# A helical minibinder against an archaeal asparaginase/glutaminase domain

The binder covers a largely hydrophobic helix on the target, together with the neighboring strands and the loops on either side. Charged side chains and exposed backbone groups interrupt this greasy surface. The target is an asparaginase/glutaminase C-terminal domain-containing protein from a Thermoplasmatales archaeon, and the sequence shown may be just one domain of it. All structures and outcomes described here are model predictions, and none comes from an experiment.

Target sequence: MCEDVALVYFYPGMRADDIPEKKGIVIMGTGLGHVSKNLLSRLKELIENGSTVVMTSQCLYGRVNLNVYSTGRELLKIGVIPAEDMLPEVAYVKLMWVLAHAKDREEIKKLMLTNIAGEIGDRTLY

Starting binder: SARRVIDRRFAALEREFPGQRRLLRRIKRIAHEYIRLDGGSEAEARRVLRRLYPLQRRFMRARAAQ

Backbone model:
């Protein structure tokens, strides 16, 4: 297990330096996985410096969908991984495991997006 | 620590969703087991996640019904 992971609750007015530099960072965004635009630069810097950033939602009724809004598309572009409908606490422990087992950044991304144990719901099922 | 983070998060969830407290405590115990697998094999991690995920989904569904 890689324990160098933070679980970060986003709130309006959060400063860039409130997001710690860790190997893994799980963000609990609002709504569909929203954060304020001023945090985009910080998250980009962290990813460029080797951090893995995963987006989850504080809204326990919703699935993360970063394609719906312009800031969300920017998050995807810089390399933020959407955790879909995964509970933030589950994404947190999964990322700790993934970082310990993945060989490189591409494998980290694949393992986080892969439904390894059924932790990600099917978007198309009703 | 990872354990402290999980304890703090579940205490908040239990306060927000008191009708789900029993389920939340089960999920928390499995999350602690997963954290204690430090250095565990992929097979061990998959076994723990397989138990954790259905309970997470059950919580999400029960919450949505409120």
């Amino acid at each position: 297990m890689c324990e160098d992971v933070a679980l970060v609750y986003f709130y309006p007015g959060m400063r860039a330096d409130d997001i710690p530099e860790k190997k893994g960072i799980v963000i609990m965004g609002t709504g569909l996985g929203h954060v304020s635009k001023n945090l985009l630069s910080r998250l980009k810097e962290l990813i460029e410096n080797g951090s893995t950033v995963v987006m989850t939602s504080q809204c326990l009724y919703g699935r993360v969908n970063l394609n719906v809004y312009s800031t969300g598309r920017e998050l995807l572009k810089i390399g933020v991984i959407p955790a879909e409908d995964m509970l933030p606490e589950v994404a947190y422990v999964k990322l700790m495991w993934v970082l310990a087992h993945a060989k490189d950044r591409e494998e980290i991304k694949k393992l986080m997006l892969t439904n390894i144990a059924g932790e990600i719901g099917d978007r198309t099922l009703y | 620590s990872a354990r402290r983070v999980i304890d703090r998060r579940f205490a908040a969830l239990e306060r927000e969703f008191p009708g789900q407290r029993r389920l939340l405590r089960r999920i928390k115990r499995i999350a602690h087991e997963y954290i204690r697998l430090d250095g565990g094999s992929e097979a061990e991690a998959r076994r723990v996640l397989r138990r954790l995920y259905p309970l997470q989904r059950r919580f999400m569904r029960a919450r949505a019904a409120q």

The binder has 66 residues in three helices. Helix 1 lies against target L7, E89 and Y92, helix 2 meets target V93 and W97, and helix 3 runs from target W97 past V90 to L87 and L60. Every change is made in the binder, and each round is compared with the running best, initially the starting design.

## The faces of helices 1 and 3

Round 1 makes the change V5→Q in helix 1, where the valine rests against target L7 and Y92. The calculation strongly disfavors it, and the starting design stays. The variant has no reliable placement on the target, so its contacts cannot be read. A longer, polar side chain probably suits this hydrophobic patch poorly.

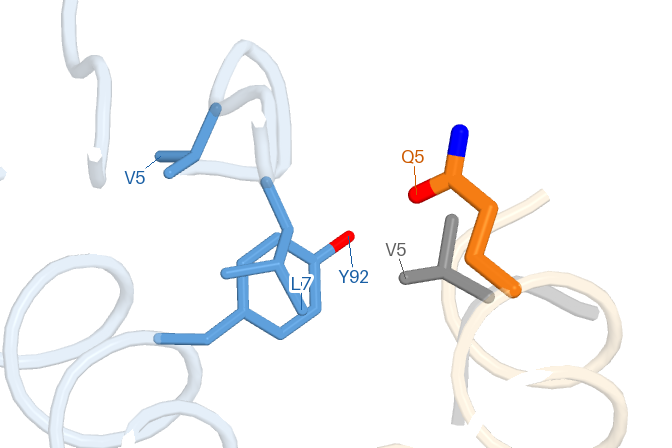
Binder V5→Q near target V5, L7 and Y92, with the variant overlaid on the earlier pose; in the close-ups the old side chain is gray, the new one orange and target residues blue. These views use one predicted model apiece and draw its polar contacts as dashes; a bond that most other predictions lack is treated as absent in the text.

Round 2 introduces Y53→P in helix 3, replacing a tyrosine that lies on target G118 and E119. Computed binding goes down, and the change is dropped. Again the model cannot place the binder with confidence. Proline removes the aromatic ring and lacks the backbone NH that a helix uses for hydrogen bonding, and either could account for the loss.

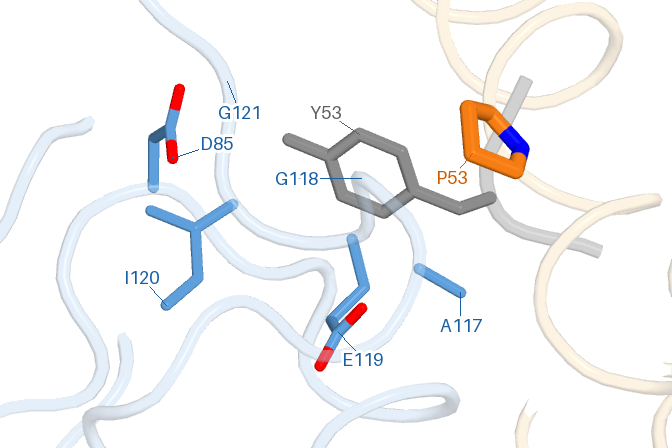
Binder Y53→P with target D85 and the A117–G121 stretch.

Round 3 pairs A45→Q with Y53→F. The alanine touches target W97, and the tyrosine touches target G118 and E119. This pair is favored by the calculation and becomes the running best. Q45 keeps the contact with W97, while F53 settles among target V90, K94, I116, A117 and E119. Without a hydroxyl, the ring may be easier to bury there, although this round cannot divide the credit between the changes.

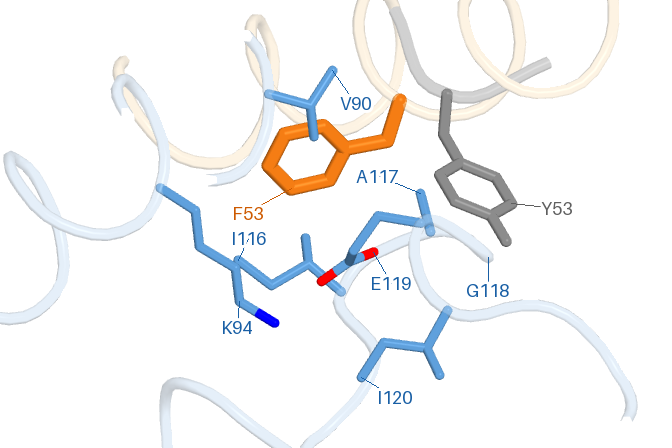
Binder Y53→F among target V90, K94 and I116–I120.

In round 4, L13→Y replaces a helix 1 leucine that only grazes target E89. Computed binding goes up, and the tyrosine is carried forward. Y13 lies against target L60 and E89 and hydrogen-bonds to E89, while binder R9 gains a hydrogen bond to the backbone of target Q58. Tyrosine seems to fit this mixed site because it offers a ring to the leucine and a hydrogen-bond donor to the glutamate.

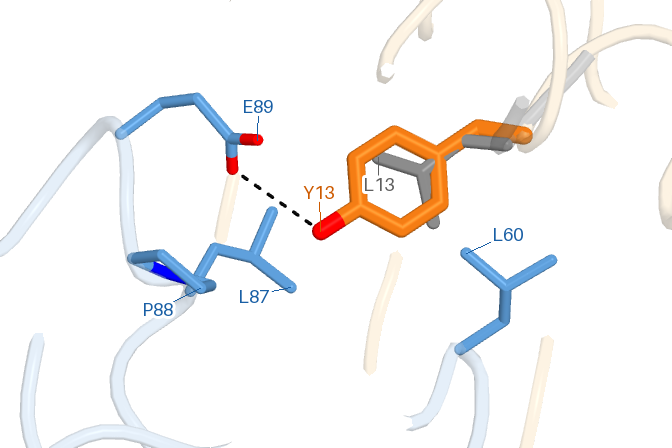
Binder L13→Y beside target L60, L87, P88 and E89, with the old binder overlaid on the new pose.

## Along helix 3

Round 5 combines F53→Y and Q56→M. F53 occupies the pocket between target V90, K94 and the I116–E119 loop; Q56 touches target L87 and V90 and hydrogen-bonds to the backbone of target L87 and E119. Computed binding goes down sharply, so neither change is kept. Y53 loses K94 and I116, and M56 contacts target E89 and V90 without the hydrogen bonds. Methionine cannot replace the glutamine amide as a partner for exposed backbone, which plausibly adds to any cost of the tyrosine.

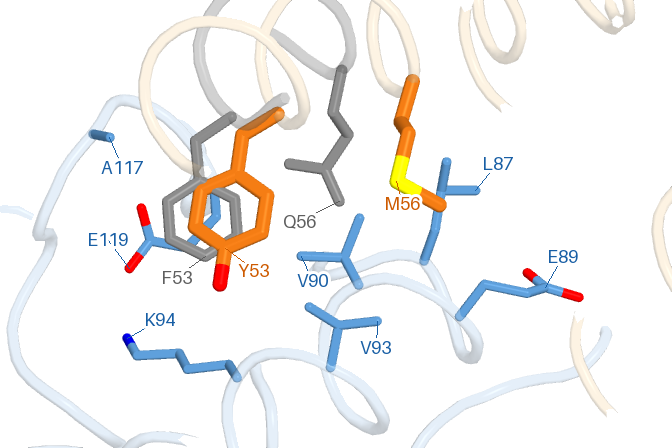
Binder F53→Y and Q56→M with target L87, E89, V90, V93, K94, A117 and E119.

Round 6 reverses a charge with R46→E, at an arginine that now leans on target W97. The calculation favors the variant, which becomes the running best. E46 has no persistent contact with the target, but binder R50 gains a hydrogen bond to the backbone of target I116. The benefit may be indirect: a glutamate one helical turn from R50 could help position it and relieve crowding of positive charge.

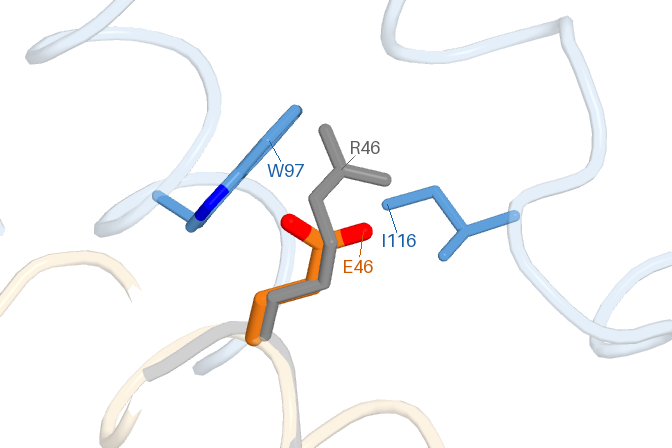
Binder R46→E near target W97 and I116.

Round 7 tests L49→F, where the leucine sits against target W97. The change is strongly disfavored by the calculation and is discarded. F49 contacts target V90 and K94 instead, and the binder shifts, with helix 1 losing target L7 and M28. The site may depend on the particular shape of leucine, which a rigid ring does not reproduce.

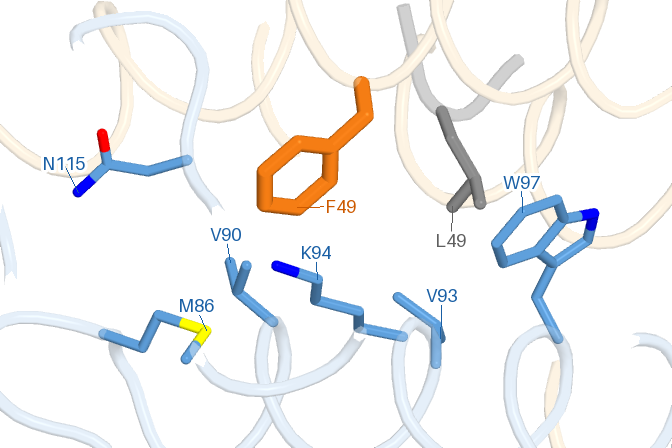
Binder L49→F with target M86, V90, V93, K94, W97 and N115.

## Helix 2 and the neighboring positions

Round 8 brings together A31→I in helix 2 and D38→G in the following loop. The alanine scarcely reaches target V93, and the aspartate lies against the similarly charged target E3. Computed binding goes up, and both changes enter the running best. I31 now rests on target E89, whereas G38 only brushes target M1 and E3. Fuller packing and relief of charge repulsion are both reasonable explanations, and the round does not separate them.

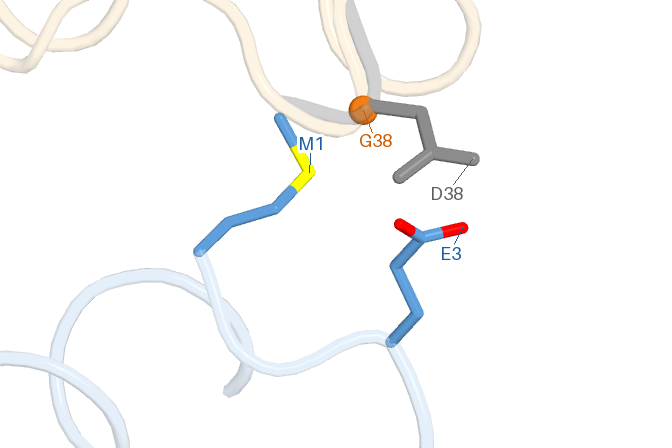
Binder D38→G beside target M1 and E3.

Round 9 applies I31→M and F53→Q. The isoleucine touches target E89, and the phenylalanine fills the pocket beside target V90 and K94. The calculation disfavors the pair, leaving the running best in place. M31 reaches target E89, V90 and V93, but Q53 merely skims target D85 and N115, and the binder moves. Emptying the pocket is a likely cause, though the methionine may contribute.

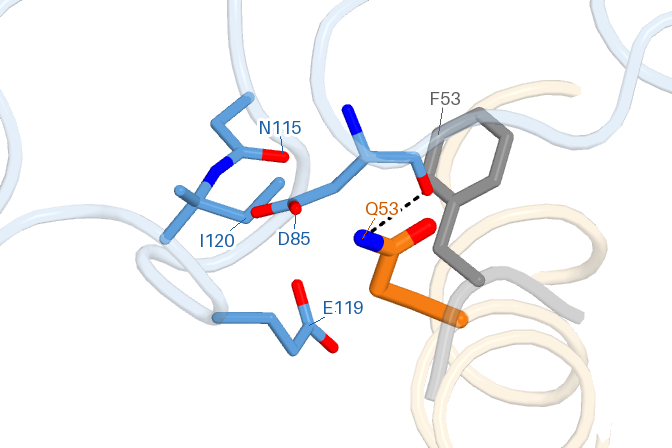
Binder F53→Q near target D85, N115, E119 and I120, with the old binder overlaid on the new pose.

In round 10 the changes are I6→R and L49→W. I6 lies on target E89 and Y92, and L49 on target W97. Computed binding goes down steeply, and both are set aside. R6 retains only E89, W49 touches target W97 and I116, and the binder loses contacts with target L7 and L60 elsewhere. Burying a charge at position 6 or wedging a large ring into position 49 could each disturb the fit.

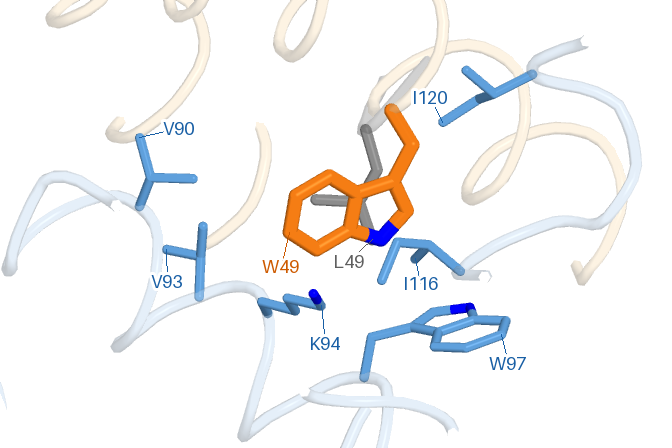
Binder L49→W with target V90, V93, K94, W97, I116 and I120.

Round 11 shortens the leucine that contacts target W97, with L49→A. The calculation disfavors this by a wide margin, and leucine stays. A49 touches target I116 instead, the binder shifts, and binder R9 loses its hydrogen bond to target Q58. Since both smaller and larger residues fare badly, leucine appears to set the spacing between helix 3 and the target.

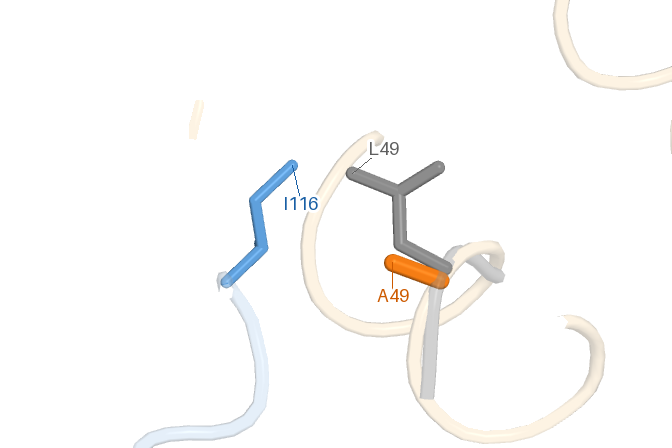
Binder L49→A near target I116, with the old binder overlaid on the new pose.

## The rim of the interface

Round 12 makes F17→W and F59→L. F17, in the loop after helix 1, covers target L60 and Y61, while F59 contacts target L87. Computed binding is essentially unchanged, and the running best stands. W17 keeps only L60, and L59 makes glancing contact with target L60 and L87. These outer positions may tolerate different hydrophobic shapes, unless the two effects cancel.

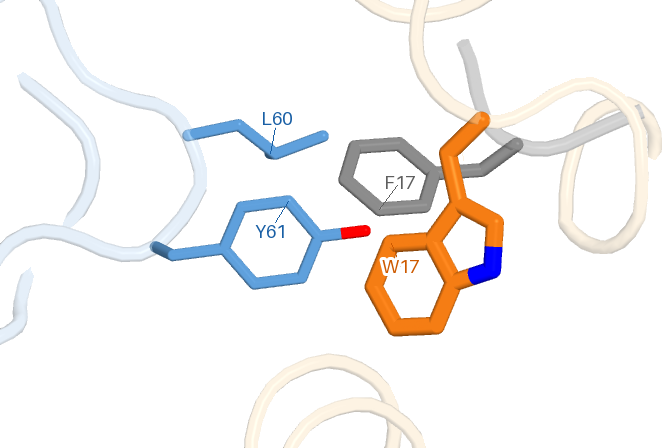
Binder F17→W beside target L60 and Y61.

Round 13 tries G38→D with Q45→S. The glycine hardly touches target M1 and E3; the glutamine lies against M1 and hydrogen-bonds to its backbone. The calculation has no clear preference, so the changes are not adopted. D38 again approaches the negative charge of target E3, and S45 just reaches target W97. Binder Y34 and E46 gain contacts with W97, perhaps in compensation. Neither G38 nor Q45 therefore looks essential.

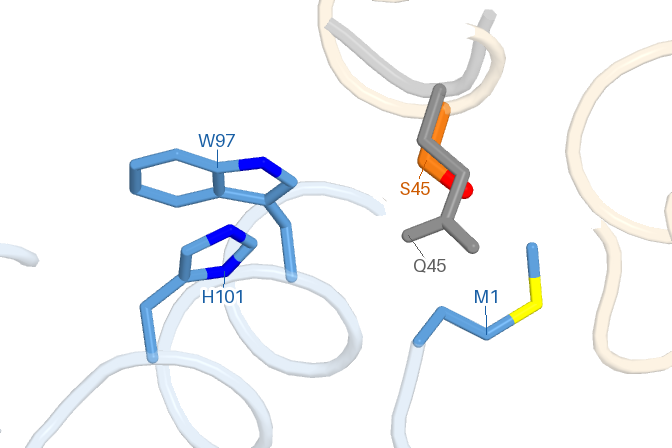
Binder Q45→S near target M1, W97 and H101.

Round 14 introduces M60→H in helix 3, where the methionine rests on target D85 and L87. Computed binding stays about level, and methionine is retained. H60 keeps L87 and hydrogen-bonds to the backbone of D85, but binder E16 and R63 lose their hydrogen bonds to target Y61 and L60, respectively. The gain and losses may offset each other.

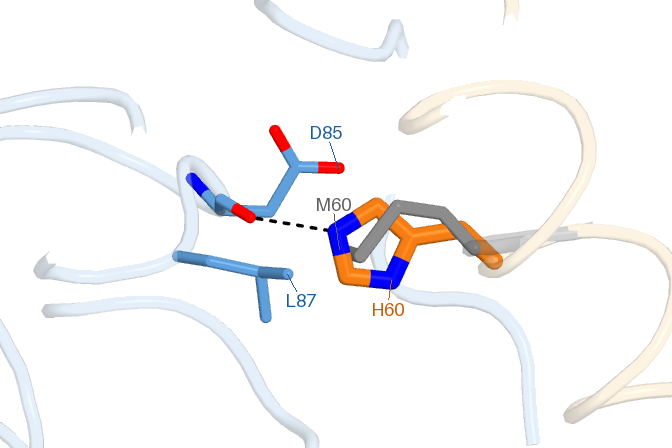
Binder M60→H with target D85 and L87.

## Around target E89 and V90

Round 15 joins L52→V to F53→Q. L52 has only marginal contact with target V93, while F53 sits between target V90, K94 and the I116–E119 loop. The pair is disfavored by the calculation and is not kept. V52 reaches V90, but Q53 only brushes target D85, N115 and I116, and the binder shifts. The resemblance to round 9 points to the glutamine, although neither round isolates it.

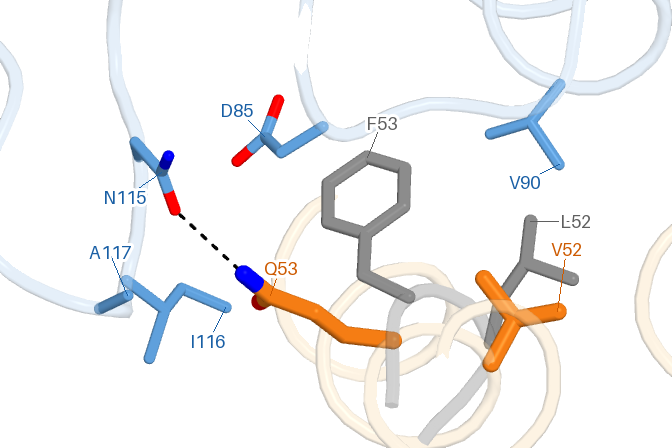
Binder F53→Q and L52→V with target D85, V90, N115, I116 and A117, with the old binder overlaid on the new pose.

Round 16 makes F53→Y alone, adding a hydroxyl to the ring that contacts target V90, K94, I116, A117 and E119. Computed binding goes down, and phenylalanine remains. Y53 touches the same residues, so its own contacts do not explain the result, but binder R50 loses its hold on target I116. The hydroxyl may be costly to bury or may nudge the loop. This comparison supports a role for F53 in the gain of round 3.

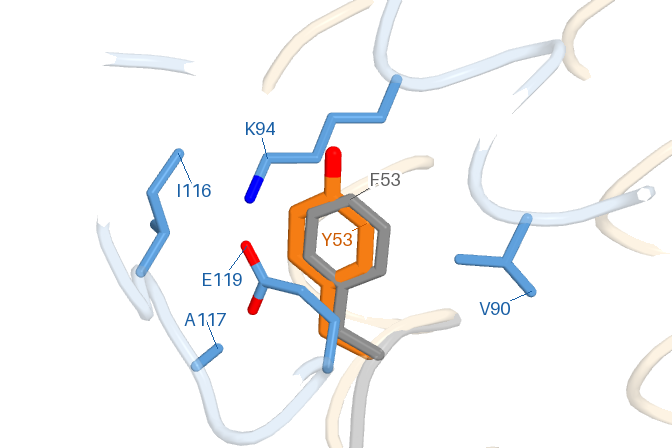
Binder F53→Y among target V90, K94, I116, A117 and E119.

Round 17 combines Y13→A and I31→L. Y13 contacts target L60, L87 and E89 and hydrogen-bonds to E89, which I31 also touches. The calculation disfavors the variant, and the running best holds. A13 keeps only L60, while L31 contacts target E89 and V93. Loss of the tyrosine ring and hydrogen bond is the likelier cause, given round 4, but an effect of the leucine cannot be excluded.

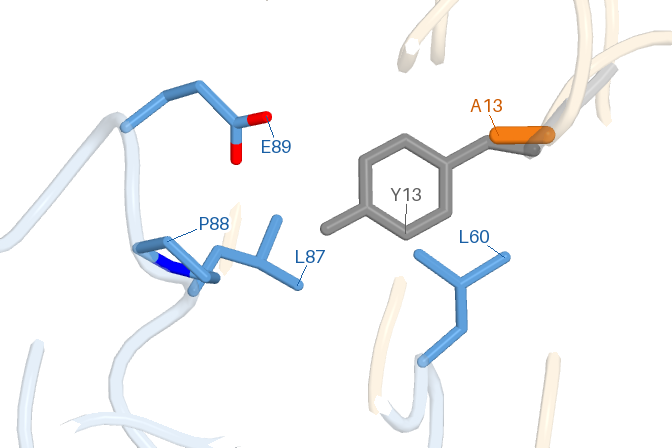
Binder Y13→A beside target L60, L87, P88 and E89.

## The overall complex

The best design overall is the one from round 8, carrying L13→Y, A31→I, D38→G, A45→Q, R46→E and Y53→F. The calculation strongly favors it over the starting design and models its interface with confidence.

Final binder: SARRVIDRRFAAYEREFPGQRRLLRRIKRIIHEYIRLGGGSEAEQERVLRRLFPLQRRFMRARAAQ

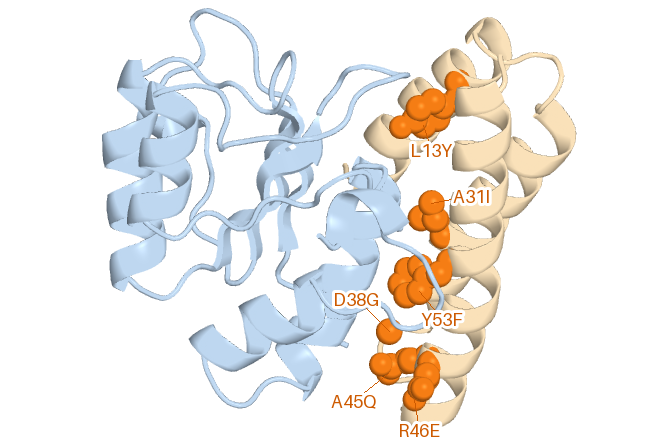
The whole final complex, with the target in pale blue, the binder in pale orange and the side chains that differ from the start as orange spheres.

## What the predictions favor against this target

On helix 3, the predictions favor leucine at binder position 49, against target W97, and phenylalanine at 53, in the pocket formed by target V90, K94 and the I116–E119 loop. Polar side chains nearby engage exposed target backbone: binder R50 bonds to I116, and binder Q56 to L87 and E119. Glutamate is preferred to arginine at position 46, despite making no lasting contact itself.

On helix 1, they favor valine at position 5, against target L7, and tyrosine at 13, spanning target L60 and E89. Binder R9 forms a salt bridge with E89, and binder I6 and I31 pack around that glutamate, though none of these three is tested alone. Rim positions 17, 38, 45, 59 and 60 appear more permissive.

The changes to avoid are a polar side chain such as glutamine at position 5, an aromatic ring or alanine at 49, and proline or tyrosine at 53. Glutamine at 53, arginine at 6, methionine at 56 and alanine at 13 are also suspect, although each appears only alongside another change.